Client: The target is a bacterial TnsA endonuclease N-terminal domain-containing protein: MVINFFAEQCQSQTNQIKFGICDDPSPSKHPAYIDKENSHKWIAIVENNQGIAVVFTAIDNCIEILRPDGKMSSRCDCMLTYDSKIIFVELKERNYKNSEWIEDGDRQLRKTIEVFKHNYDLTDYKSKKAYIANRKKPHFQYSHKERMQKFRNDTGVRLSIENIIRIP

The starting binder is this nanobody: EVQLVESGGGLVQAGGSLGLSCSASGLILGRPATGWYRQAPGKQREFVARINQPGLTRYADTVKGRFTISRDNAKNTVYLQMNSLKPEDTAVYYCSSKAGYEGRYWGQGTLVTVSS

How does it sit?

Consultant: All three CDR loops reach the target. Numbering each chain sequentially rather than by an antibody scheme, CDR1 lies against the target's N-terminus and Asn119. CDR2 covers target Phe6 and Tyr125 and forms salt bridges with target Asp121 and Asp124. CDR3 runs along target Lys117 to Tyr120 and reaches target Pro68.

Every structure and effect on binding described here is computed, not measured in a laboratory. Each variant is compared with the baseline, meaning the best design so far, and its substitutions carry forward only if it becomes the new baseline.

Client: What does p.Lys98Arg do in CDR3?

Consultant: Binder Lys98 hydrogen-bonds to the backbone of target Lys117 and Tyr120 and packs against target His118 and Asn119. The substitution is predicted to destabilize the complex, and no reliable binding arrangement emerges. The charge is preserved, so arginine's broader guanidinium group may be a poor fit here.

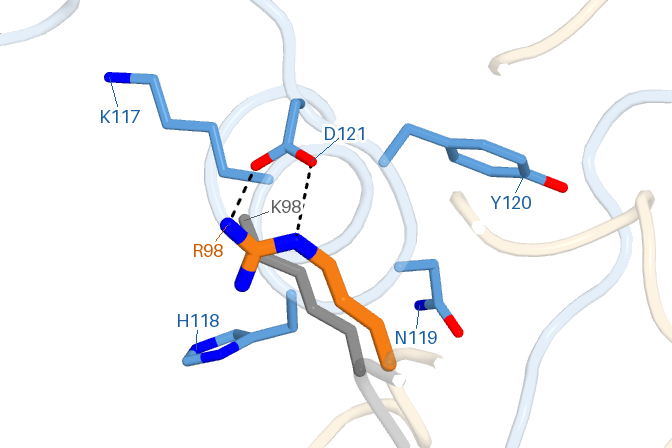
Binder p.Lys98Arg beside target Lys117 to Asp121, with the old side chain gray, the new one orange and target residues blue. The close-ups each come from a single predicted structure, whose polar contacts are dashed; the description keeps to bonds found in a majority of the models.

Client: What about p.Pro32Thr together with p.Tyr101Arg?

Consultant: Pro32 in CDR1 rests on target Val2 and Asn119, and Tyr101 in CDR3 on target Pro68 and His118. The calculation strongly disfavors the pair and leaves the placement uncertain. Losing proline's rigidity or trading an aromatic ring for a charge could each be responsible, but their effects cannot be separated.

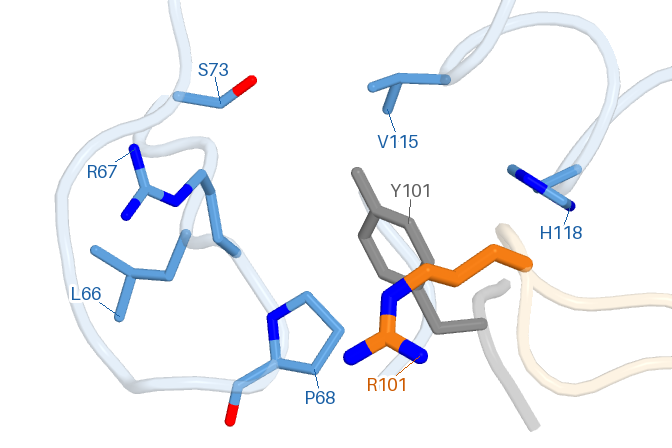
Binder p.Tyr101Arg, overlaid on the earlier pose, near target Arg67, Pro68, Val115 and His118.

Client: And p.Arg58Asp in CDR2?

Consultant: Binder Arg58 packs against target Asp124 and forms a salt bridge with it. Reversing the charge is predicted to destabilize the complex. The variant has no dependable pose, plausibly because an attraction gives way to repulsion between carboxylates.

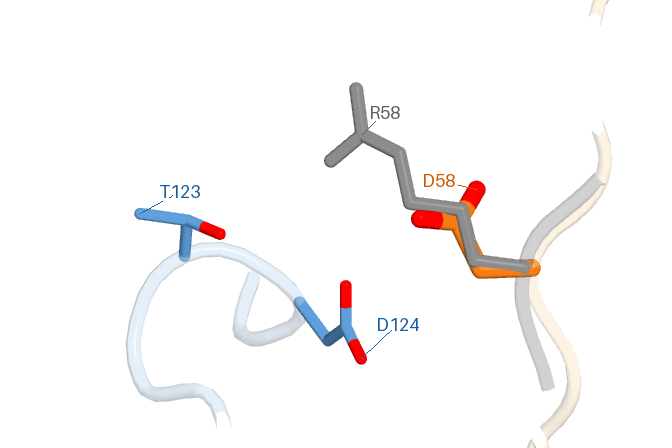
Binder p.Arg58Asp, overlaid on the earlier pose, with target Thr123 and Asp124.

Client: How does p.Ala99Tyr fare?

Consultant: Ala99 in CDR3 only grazes target Met1, Val2 and His118. Tyrosine is disfavored by the calculation, and the nanobody cannot be placed with confidence. Light contact need not mean spare room, and a large ring may crowd the target or distort the loop.

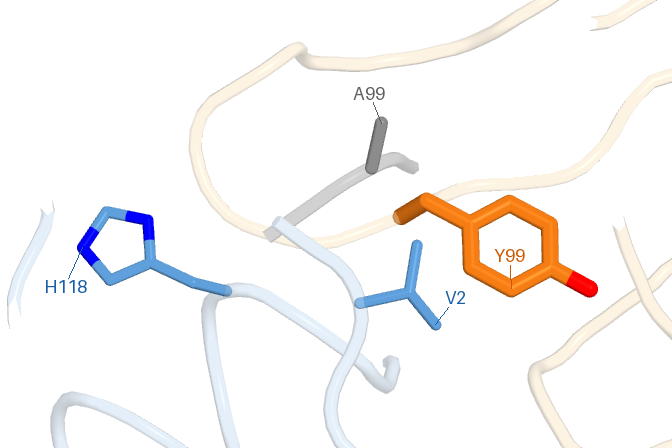
Binder p.Ala99Tyr near target Val2 and His118.

Client: What happens with p.Ala99Gly plus p.Tyr101Phe?

Consultant: These replace the same lightly touching alanine and the tyrosine resting on target Pro68 and His118. Together they are predicted to stabilize the complex, and the variant becomes the baseline.

Gly99 keeps the faint contacts, while Phe101 adds target Arg67 and Val115 to its packing. Binder Pro32 loses contact with target Asn119. A ring without a hydroxyl may settle better into this partly nonpolar patch, and glycine may let the loop adjust, but neither can be credited alone.

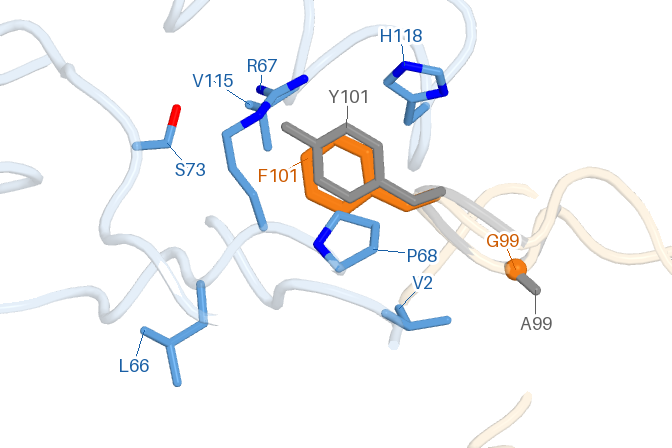
Binder p.Tyr101Phe and p.Ala99Gly with target Val2, Arg67, Pro68, Val115 and His118.

Client: What does p.Arg31Tyr do in CDR1?

Consultant: In this baseline, binder Arg31 hydrogen-bonds through its backbone to target Tyr120. A large destabilization is predicted, with no trustworthy pose. Tyrosine has the same backbone groups, so that contact does not explain the result.

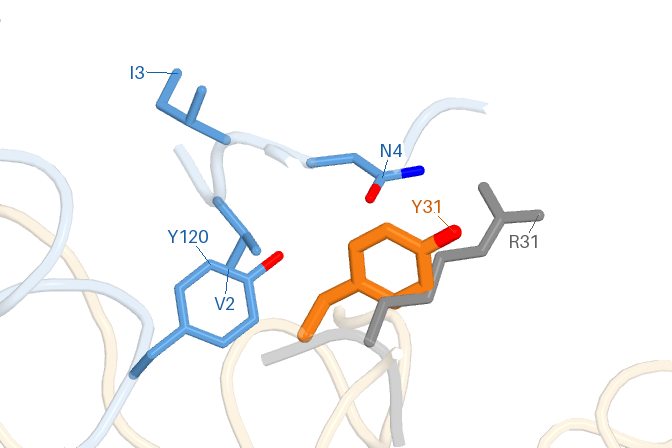
Binder p.Arg31Tyr, overlaid on the earlier pose, near target Val2, Ile3, Asn4 and Tyr120.

Client: And next door, p.Pro32Phe?

Consultant: Binder Pro32 packs against target Val2. Phenylalanine is heavily disfavored by the calculation, which finds no convincing docking. Proline is compact and restrains the backbone, so replacing it may change the shape of CDR1 as well as adding awkward bulk.

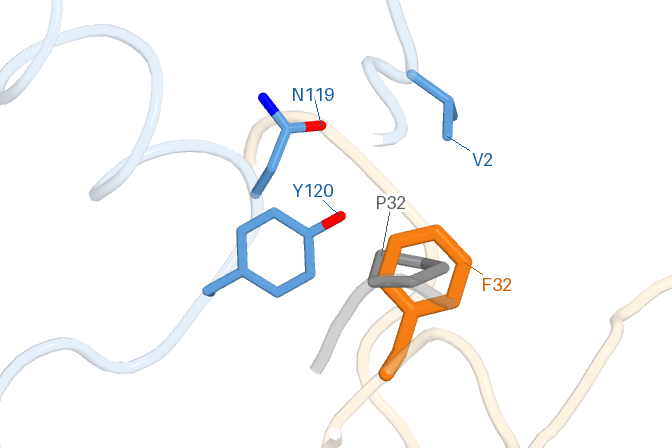
Binder p.Pro32Phe near target Val2, Asn119 and Tyr120.

Client: What about p.Gln53Ser?

Consultant: Gln53 in CDR2 lies against target Phe6. The substitution is predicted to destabilize the complex greatly, leaving its geometry unresolved. Serine is also polar, but is probably too short to cover that ring as glutamine does.

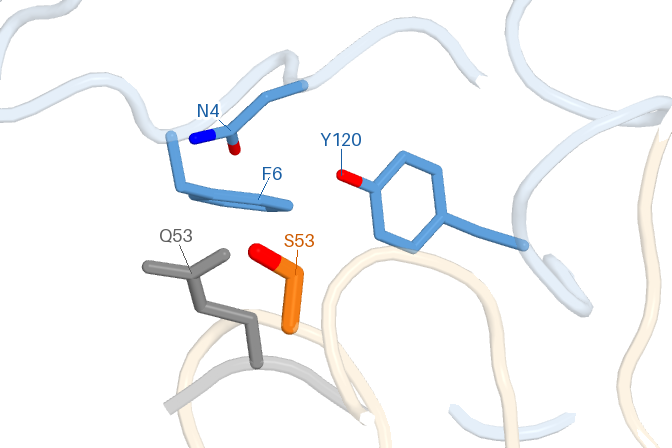
Binder p.Gln53Ser, overlaid on the earlier pose, with target Asn4, Phe6 and Tyr120.

Client: How does p.Arg31Phe compare?

Consultant: It replaces the arginine whose backbone bonds to target Tyr120. Predicted stability is essentially unchanged, so the baseline stays. Phe31 packs on target Val2 and Asn4, and binder Asn52 gains packing against target Asp121. A ring is therefore tolerated here, which points to the hydroxyl as tyrosine's problem, although the contacts do not show why.

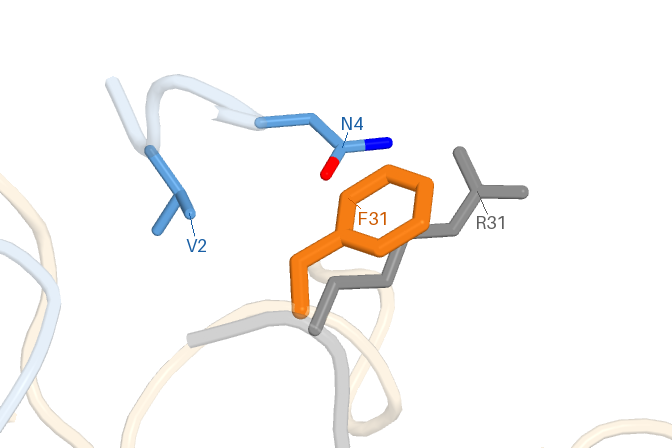
Binder p.Arg31Phe beside target Val2 and Asn4.

Client: What does p.Glu102Leu change?

Consultant: Glu102 in CDR3 just brushes target Met1. The calculation is about indifferent to the substitution. Leucine makes equally slight contact, suggesting that this position is too peripheral for either charge or hydrophobicity to matter much.

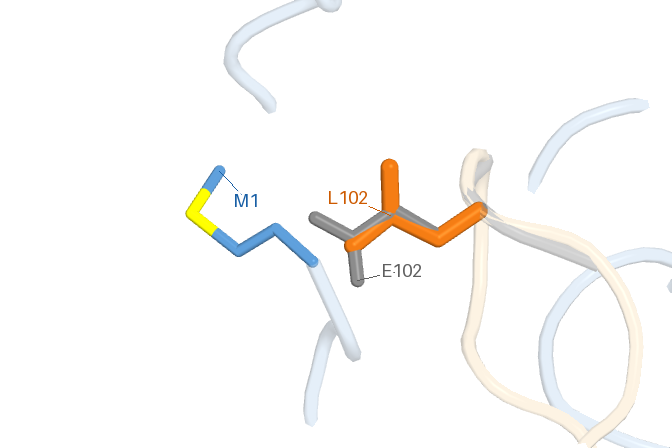
Binder p.Glu102Leu near target Met1.

Client: And p.Leu56Ile?

Consultant: Leu56 in CDR2 packs against target Ser84, Asp124 and Tyr125. Isoleucine is favored by the calculation and joins the baseline. It touches the same residues, while binder Asn52 gains packing against target Asp121. Branching closer to the backbone may improve the fit or steady the loop. The Asn52 contact alone is an unlikely explanation, since it also appears with the neutral p.Arg31Phe.

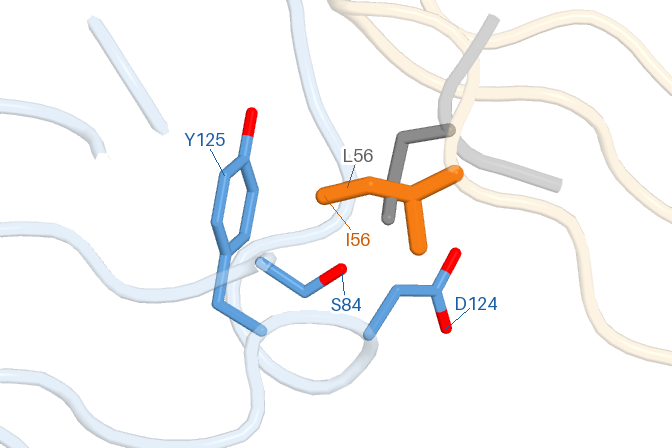
Binder p.Leu56Ile with target Ser84, Asp124 and Tyr125.

Client: What happens with p.Lys98Phe?

Consultant: Binder Lys98 now bonds to the backbone of target Lys117 and Tyr120, packs along target His118 to Tyr120, and forms a salt bridge with target Asp121. Here the prediction is a severe destabilization, with no well-defined pose. Phenylalanine cannot make those polar contacts, but since arginine also fares poorly, the site may chiefly need a slender side chain.

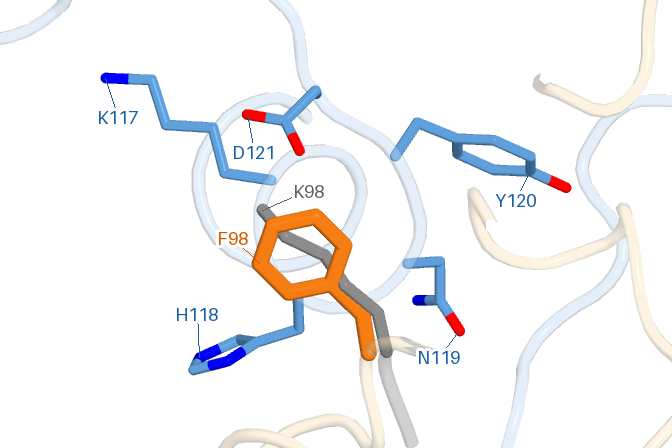
Binder p.Lys98Phe, overlaid on the earlier pose, beside target Lys117 to Asp121.

Client: What about p.Asn52Gln?

Consultant: Asn52 in CDR2 packs against target Asp121 and hydrogen-bonds to its backbone and to target Asp124. Glutamine is predicted to stabilize the complex greatly, giving a new baseline.

Gln52 keeps those interactions and adds packing on target Tyr120. Binder Pro54 gains packing on target Phe6 and Tyr125, while binder Gln53 leaves target Tyr120 and binder Lys98 loses its salt bridge. The extra methylene probably lets the amide hold its partners while CDR2 settles more snugly against the aromatic residues.

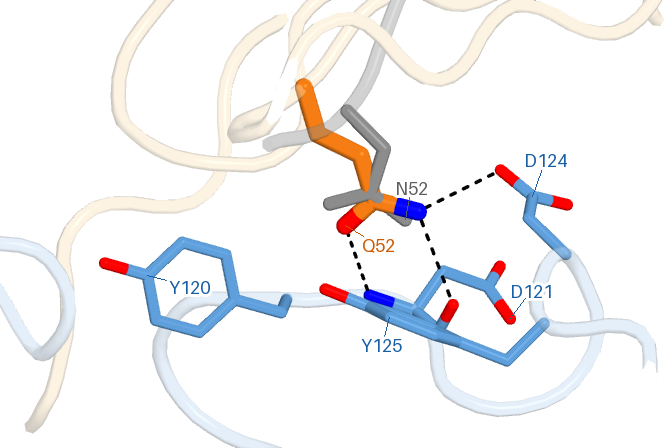
Binder p.Asn52Gln with target Tyr120, Asp121, Asp124 and Tyr125.

Client: How do p.Lys98Met and p.Glu102Ser behave together?

Consultant: Binder Lys98 still bonds to the backbone of target Lys117 and Tyr120 and packs along target His118 to Tyr120, while binder Glu102 skims target Met1. The pair leaves predicted stability about level and is not carried forward.

Met98 lacks the hydrogen bonds but packs along target His118 to Asp121, and Ser102 bonds to the backbone of target Met1. This fits the idea that a slim, flexible chain matters more than charge at position 98, though the serine could be offsetting a loss.

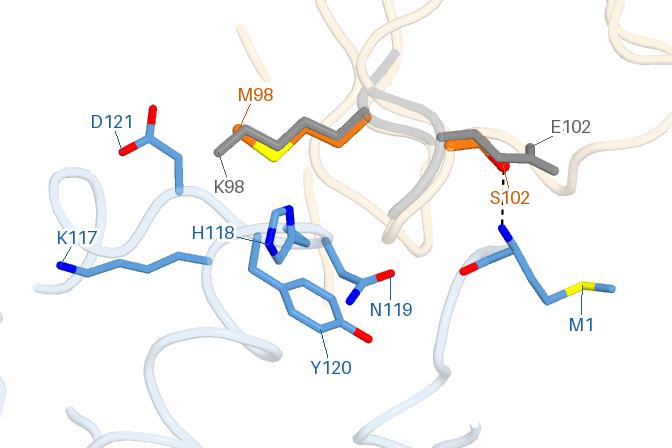
Binder p.Lys98Met and p.Glu102Ser with target Met1 and Lys117 to Asp121.

Client: What does p.Ile56Ala do?

Consultant: Binder Ile56 covers target Ser84, Asp124 and Tyr125. Alanine is disfavored by the calculation. It makes no persistent contact with the target, and although binder Phe101 picks up target Ile65, that apparently does not compensate. Position 56 seems to need enough nonpolar bulk to reach its patch.

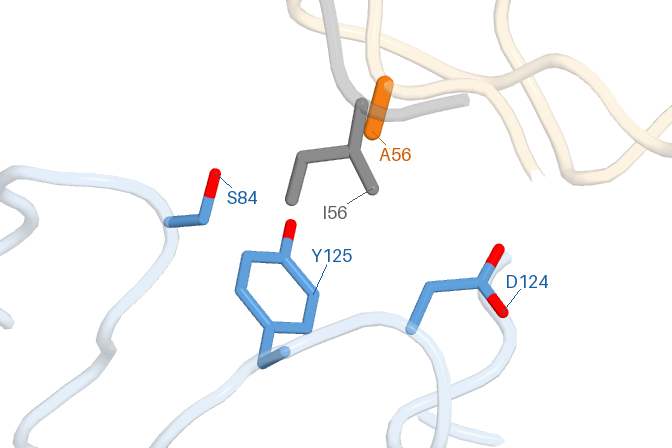
Binder p.Ile56Ala near target Ser84, Asp124 and Tyr125.

Client: And p.Pro54Lys with p.Phe101Tyr?

Consultant: Pro54 in CDR2 packs on target Phe6 and Tyr125, and binder Phe101 on target Ile3, Arg67, Pro68, Val115 and His118. The combination is predicted to destabilize the complex sharply, and no credible pose results. Lysine may disrupt the turn against the aromatic rings, and the restored hydroxyl may suit its surroundings poorly. Either or both could be responsible.

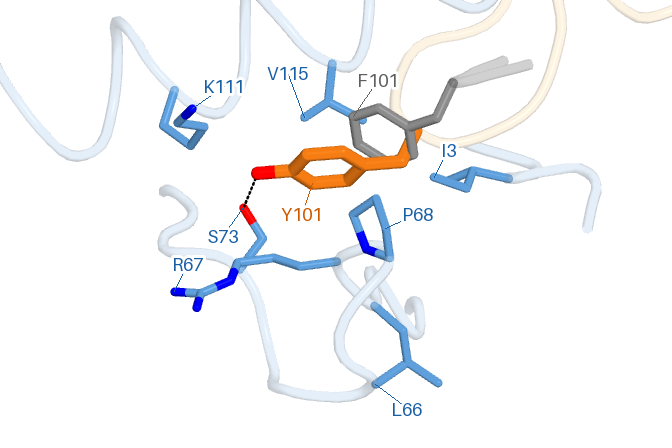
Binder p.Phe101Tyr near target Ile3, Arg67, Pro68 and Val115.

Client: What about p.Leu27Val with p.Arg50Tyr?

Consultant: Leu27 in CDR1 packs on target Val2. Arg50 in CDR2 packs on target Asp121 and forms salt bridges with it and target Asp124. This variant is strongly disfavored by the calculation.

Val27 hardly reaches target Val2, and Tyr50 retains the packing on target Asp121 without the salt bridges. Binder Gln52 also loses its hydrogen bond to target Asp124. Disruption around the aspartates is a plausible cause, but the shorter valine may contribute.

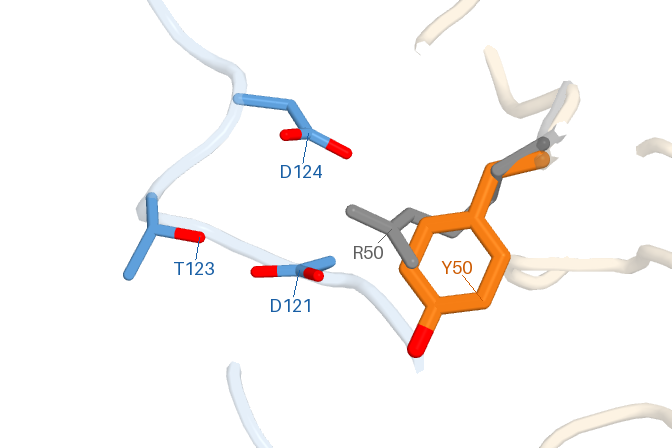
Binder p.Arg50Tyr with target Asp121, Thr123 and Asp124.

Client: Which design comes out best overall?

Consultant: The one carrying p.Asn52Gln, p.Leu56Ile, p.Ala99Gly and p.Tyr101Phe. It is predicted to form a far more stable complex than the starting design, with a confidently modelled interface.

Its sequence is: EVQLVESGGGLVQAGGSLGLSCSASGLILGRPATGWYRQAPGKQREFVARIQQPGITRYADTVKGRFTISRDNAKNTVYLQMNSLKPEDTAVYYCSSKGGFEGRYWGQGTLVTVSS

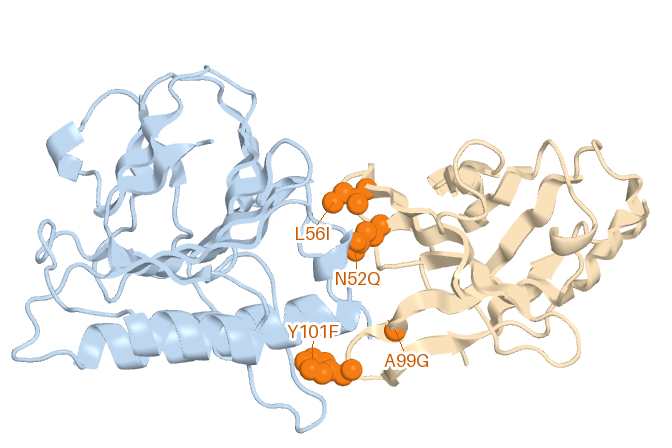
The whole final complex, with the target pale blue, the binder pale orange and side chains that differ from the start as orange spheres.

Client: So what does this target want from a binder?

Consultant: The predictions favor positive and polar partners for target Asp121 and Asp124, supplied by binder Arg50, Arg58 and Gln52. Around them, binder Gln53 and Pro54 cover target Phe6, and a branched nonpolar residue at binder position 56, preferably isoleucine, meets target Tyr125.

Along target Lys117 to Tyr120, they favor a slender chain at binder position 98, flanked by backbone hydrogen bonds from binder Ala33 to target Asn119 and binder Gly100 to target His118. A small residue at position 99 paired with Phe101 suits the patch around target Pro68, Val115 and His118. Binder Leu27 and Pro32 cover target Val2, while binder position 102 appears permissive.

On the binder, the predictions argue against a negative charge at 58, short side chains at 53 or 56, broad ones at 32, 98 or 99, and tyrosine at 31. Replacing Arg50 or Pro54 also looks risky, though that evidence comes only from paired substitutions.